User: A proline on one helix of this tetratricopeptide repeat protein lies among several side chains of a minibinder. How does changing the binder affect that interface?
Target sequence: MDLLEEYRRANFTFESGDPLGASRMLEPIVEAEPGNAAVRLLLARAYFNSAQLNRAEEQLRTLIERDPSDHYAHHVLGRTLERAGRFSEALPHLRLAAAMHRHNDYDEAVRRAEAWVGKNGGRTEYAAEQSGPEQSGPEQSGPE
Starting binder: MEELEKLLKSGNLTEEQAKELVKEVVKEFDSDEAEELLKIFITAFRRSGAEHFSRMLSMLLRSLEKKQ

The two are predicted to dock like this:
């Protein structure tokens, strides 16, 4: 199979709003070319956009391990951790991204995460696995 | 802060010196944040060397100074 052709199809699928489908197409490409950072990053974004947050985290940590100054990988990892409600873990990555590369989106992400950490750090430790924005009440949502 | 910048400019840090620098930078941070930052920087030092570590920490320091 032509891996460049498969990558183009996966990218088209992603841009068309099917990140879950894109992630499934990208997994074998990453396995065939495990050192290809561009493909791995697209896979991480596809996981993020399809709410596969643990899988996104895994790919992003691999990228950062290989290039600790990859500001975009830090930013996306920070956003992934933020969505998982892990704000104290997210903030260092968001800070590093903003420190390495000037971008309004990076600066906003830092401010948002700082607000969450400051609000919760002085009072009650909320469970590490909670989603941050809705700390309340969803225990009554029955729809598993 | 000036002592931290002097050590970073030397560019030839031991791992023990790197740990102390990060601890100083993050001592006023929330403890969970500080712990994660320490892990990130020590991993960068061990995997990518003192030069890479110094560049990353310098960028963080510059960013923190601008916010003050």

Model: That is the target's Pro92, met by Glu33, Glu36 and Leu37 on the binder's third helix. The structures and all effects on binding described here come from computation, not experiment.

User: Take a candidate with aspartate in place of the binder's Glu33 and valine in place of Phe41. How does it fare?

Model: It is predicted to bind far worse than the start. Glu33 originally lies against the target's Leu91 and Pro92 and forms a salt bridge with Arg95, while Phe41 touches target Leu96. With both shortened, the binder has no reliable placement, and this pair cannot show which change is responsible.

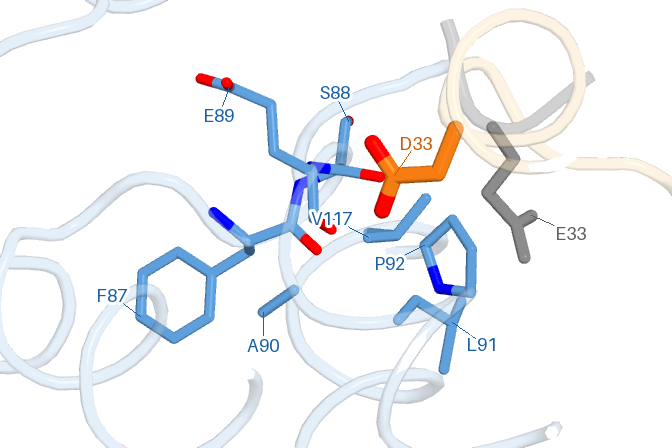
Aspartate in place of Glu33 near target Leu91 and Pro92, with the old side chain gray, the new one orange and target residues blue. In every panel, a dashed line is a polar contact in that particular model; the text counts only contacts that most of the models share.

User: And aspartate in place of Glu33 alone?

Model: Predicted binding is again greatly reduced, and the pose is uncertain. Aspartate keeps the charge but is one carbon shorter, so reach may matter here.

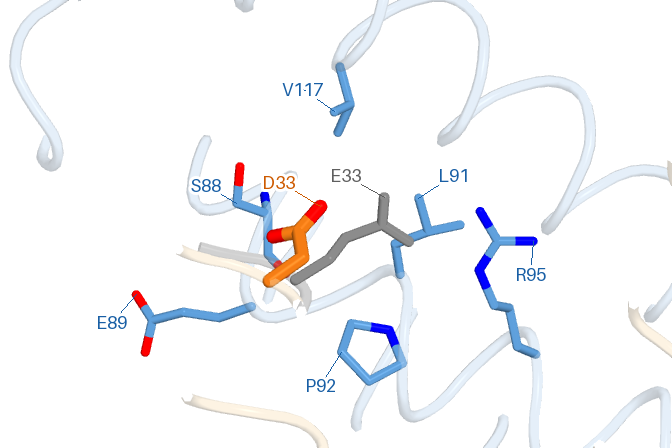
Aspartate in place of Glu33, overlaid on the earlier pose beside target Pro92 and Arg95.

User: What about leucine in place of Ala44, further along the third helix?

Model: Predicted binding is essentially unchanged, so the alanine stays. Either side chain rests on Pro68 in a target loop. Elsewhere, binder Asp30 gains a hydrogen bond to target Ser88, and binder Leu60 and Leu64 meet target Arg95, without a net benefit.

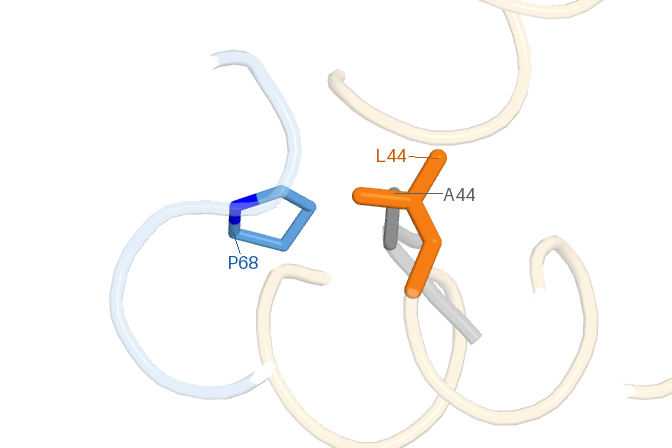
Leucine in place of Ala44, beside target Pro68.

User: Suppose the binder has arginine in place of Glu36.

Model: That candidate ranks far lower. Glu36 forms a salt bridge with the target's Arg61, hydrogen-bonds to His93 and touches Pro92, despite the like charge of target Glu89 nearby. Arginine yields no dependable pose, plausibly because it removes the pairing with Arg61 and puts a positive charge there.

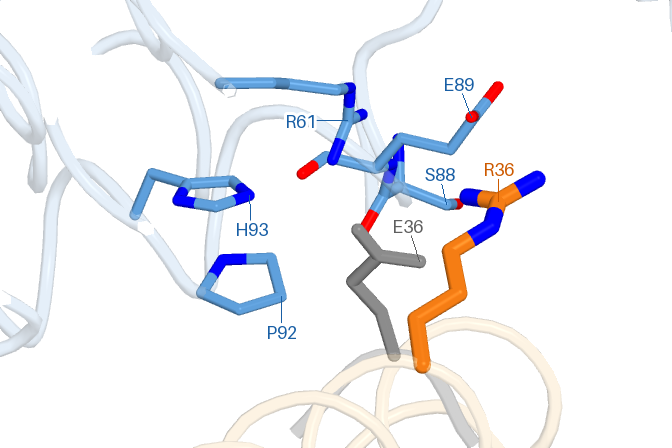
Arginine in place of Glu36, overlaid on the earlier pose near target Arg61, Glu89 and His93.

User: What if glutamine in place of Glu33 accompanies arginine in place of Glu36?

Model: The pair is computed to be strongly unfavorable. Both acids that paired with target arginines are gone, and no clear binding position emerges. Arg36 alone already does this, so the result says little about glutamine.

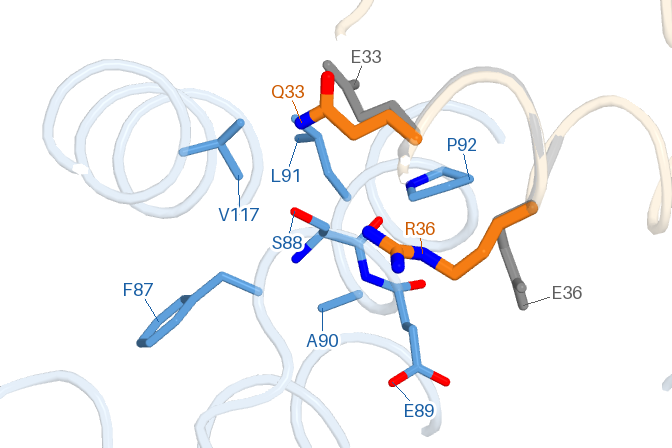
Glutamine in place of Glu33 and arginine in place of Glu36, overlaid on the earlier pose near target Glu89 and Pro92.

User: How does leucine in place of Glu33 do?

Model: It is predicted to bind worse. The pose shifts, with Leu33 touching the target's Pro92 and Leu96 instead of Leu91, Pro92 and Arg95. Binder Leu37 also leaves Pro92, and binder Met59 leaves target Met100. A hydrophobic side chain may settle into a different spot at its neighbors' expense.

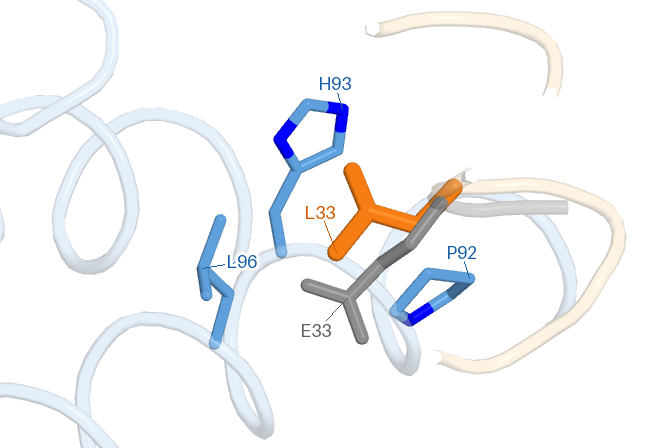
Leucine in place of Glu33 near target Pro92 and Leu96, with the old binder overlaid on the new pose.

User: Consider methionine in place of Glu36 with asparagine in place of Leu37.

Model: Predicted binding is sharply reduced, with no trustworthy pose. Methionine cannot form the salt bridge to target Arg61, and polar asparagine replaces a leucine that covered target Pro92. Either loss could matter.

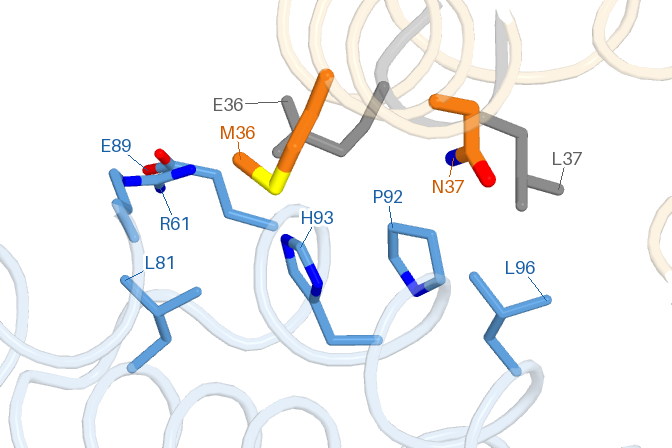
Methionine in place of Glu36 and asparagine in place of Leu37, near target Arg61, Pro92 and His93.

User: And glutamine in place of Glu33 by itself?

Model: It ranks about level with the start and is not carried forward. Gln33 still touches target Pro92 but gives up Leu91 and the Arg95 salt bridge. Meanwhile binder Thr43 reaches target Pro68, and binder His52 hydrogen-bonds to target Ser69. Set beside aspartate and leucine, this suggests that length and polarity count for more than charge at position 33.

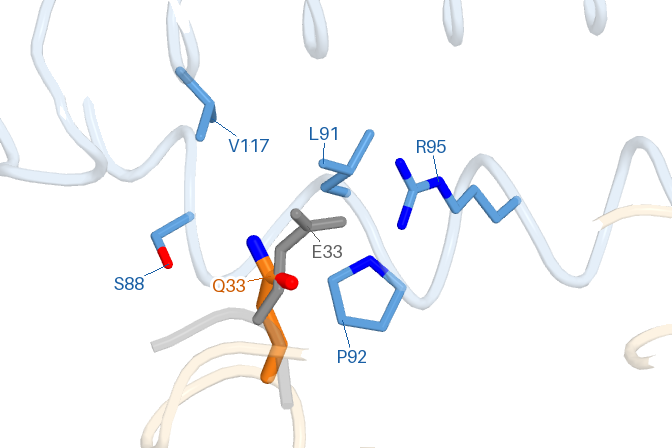
Glutamine in place of Glu33, near target Leu91, Pro92 and Arg95.

User: What happens with asparagine in place of Ile40?

Model: The candidate is predicted to bind much worse. Ile40, on the third helix, sits against the target's His93 and Leu96, whereas the asparagine version finds no convincing placement. A polar amide is probably a poor cover for this patch.

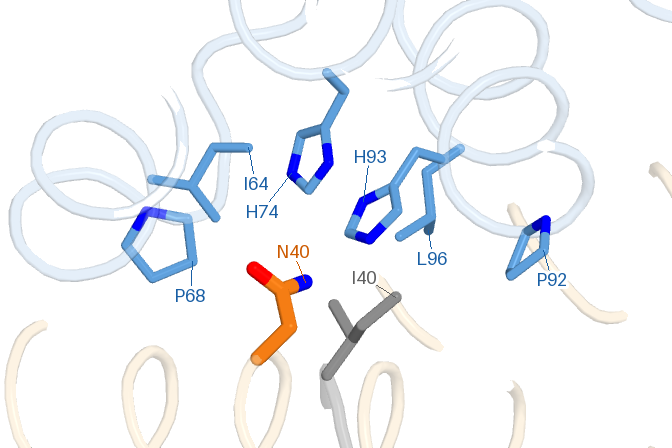
Asparagine in place of Ile40, near target His74, His93 and Leu96.

User: How about tyrosine in place of Glu33?

Model: This change is computed to be unfavorable. The pose is too uncertain to say what replaces the contacts with target Leu91, Pro92 and Arg95. A bulky ring may fit poorly where slender glutamate or glutamine is accommodated.

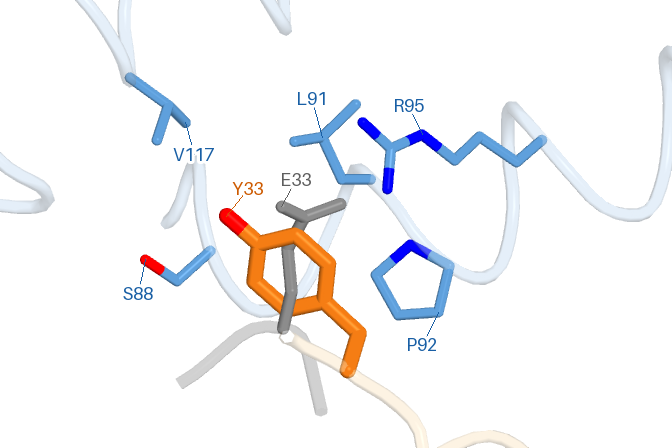
Tyrosine in place of Glu33, near target Leu91, Pro92 and Arg95.

User: On the binder's fourth helix, what does tyrosine in place of His52 do?

Model: Predicted binding is reduced, leaving the start as the best design so far. His52 touches target Pro68, but tyrosine meets Ser69 instead, and binder Arg47 loses its salt bridge to target Glu65. The larger ring may sit less well against this loop.

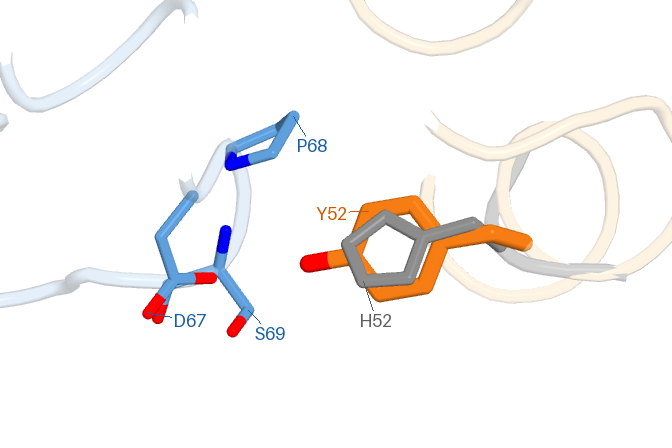
Tyrosine in place of His52, beside target Pro68 and Ser69.

User: And tyrosine in place of Leu60, on the same helix?

Model: Predicted binding is improved, making this the best design so far. Leu60 only grazes the target's Arg95, Leu96 and Ala99, while tyrosine lies against Arg95 and Leu96, apparently filling space that leucine leaves open. Binder Arg47 also trades its salt bridge with target Glu65 for contact with Arg66 and Pro68, including a hydrogen bond to the Arg66 backbone. Binder Lys67 no longer sits near the like charge of Arg95.

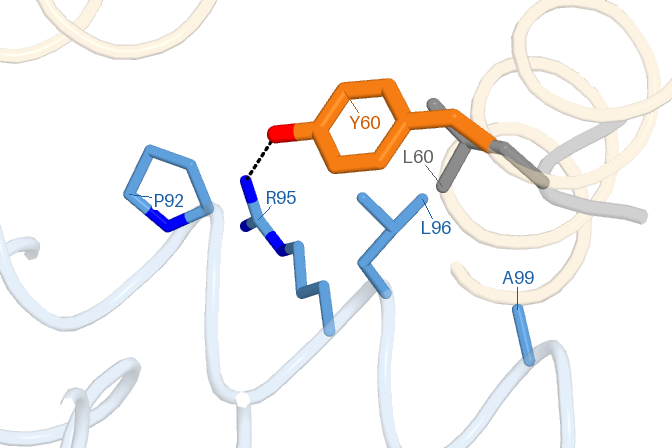
Tyrosine in place of Leu60, near target Arg95, Leu96 and Ala99.

User: With Tyr60 kept, what about leucine in place of Glu36?

Model: It ranks far below the best design so far. Glu36 here touches the target's Glu89, Pro92 and His93, retaining its bonds to Arg61 and His93. Leucine can make neither bond, and no stable placement is found. Those polar links seem to outweigh any repulsion from Glu89.

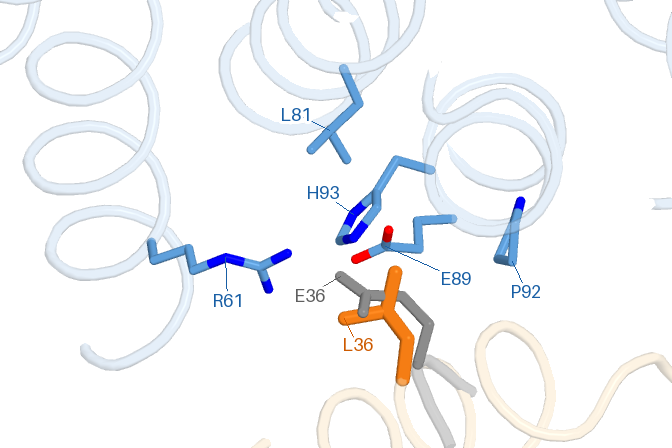
Leucine in place of Glu36, overlaid on the earlier pose near target Arg61, Glu89 and His93.

User: What about alanine in place of Val26, on the binder's second helix?

Model: This candidate is predicted to bind better and becomes the best design so far. Neither residue has a lasting contact with the target, though binder Glu33 now touches target Ser88 and binder Ile40 gains Pro92. The smaller side chain might let the binder's helices settle differently, but that is an inference.

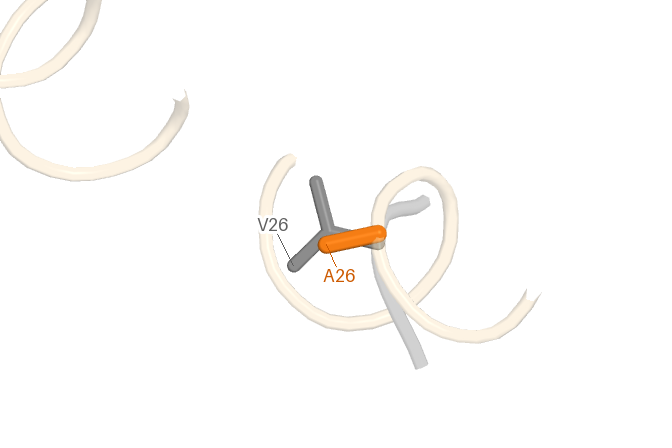
Alanine in place of Val26, with no target residue near enough to draw.

User: Keeping Ala26 too, how does leucine in place of Ile40 compare?

Model: It ranks lower. Ile40 now touches the target's His74, Pro92 and His93, and leucine keeps those while adding Leu96. The contacts do not explain the drop, though isoleucine's branching close to the backbone may fit better.

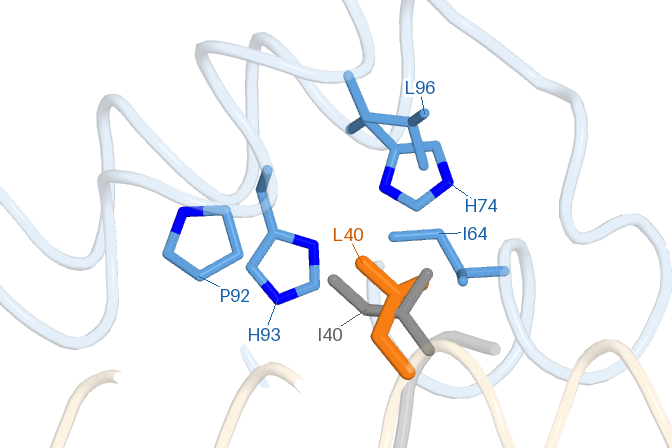
Leucine in place of Ile40, near target His74, Pro92, His93 and Leu96.

User: And histidine in place of Leu64, on the fourth helix?

Model: The change is computed to be unfavorable. Leu64 rests on target Arg95, which histidine hardly reaches. Leucine probably suits the hydrocarbon stem of that arginine better than a polar ring does.

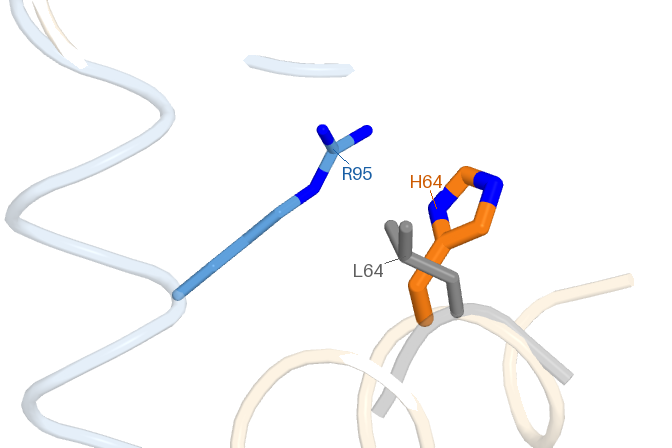
Histidine in place of Leu64, beside target Arg95.

User: What about isoleucine in place of Val22 together with glutamate in place of Ser63?

Model: Predicted binding is improved, and both changes are kept. Position 22, on the second helix, makes no consistent target contact either way. On the fourth helix, Ser63 touches target Ala99, while the longer glutamate spans Arg95, Ala98 and Ala99, though near the like charge of Asp107. Binder Phe41 loses its contact with target Leu96. The wider coverage may help, but neither change appears alone, so the credit cannot be assigned.

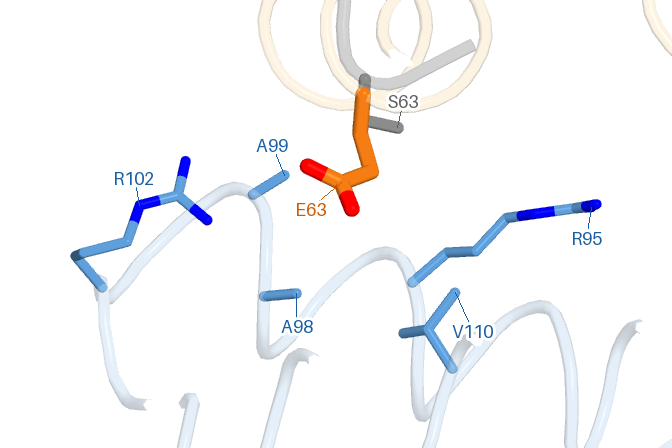
Glutamate in place of Ser63, near target Arg95, Ala98 and Ala99.

User: Which design is best overall?

Model: The one combining Ile22, Ala26, Tyr60 and Glu63. It is predicted to bind far better than the start, and its interface is modelled with confidence.
Final binder: MEELEKLLKSGNLTEEQAKELIKEVAKEFDSDEAEELLKIFITAFRRSGAEHFSRMLSMYLRELEKKQ

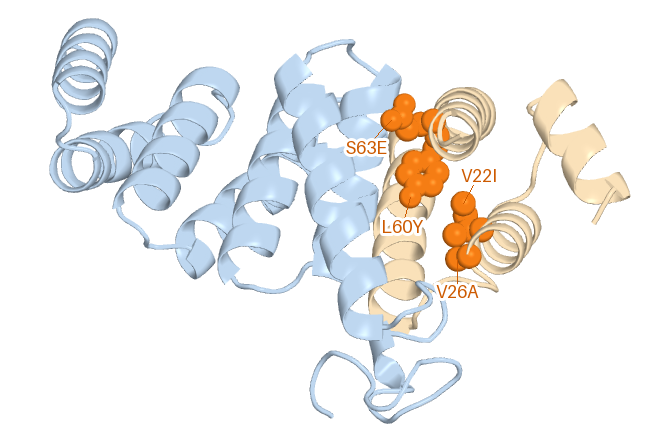
The whole final complex, with the target pale blue, the binder pale orange and side chains that differ from the start as orange spheres.

User: So what does this target want from a binder?

Model: The predictions favor a third helix anchored around the target's Pro92. Binder position 36 does best with glutamate, linking to target Arg61 and His93. Position 33 calls for a long, slender polar side chain, either glutamate or glutamine. At 40, isoleucine is preferred against target His74, Pro92 and His93.

On the fourth helix, they favor covering target Arg95 and Leu96 with tyrosine at 60, supported by leucine at 64. Away from the interface, alanine is favored at 26, while Glu63 and Ile22 are supported only as a pair.

They argue against aspartate, leucine or tyrosine at 33, arginine or leucine at 36, asparagine or even leucine at 40, tyrosine at 52 and histidine at 64. Extra bulk at 44 brings no predicted gain.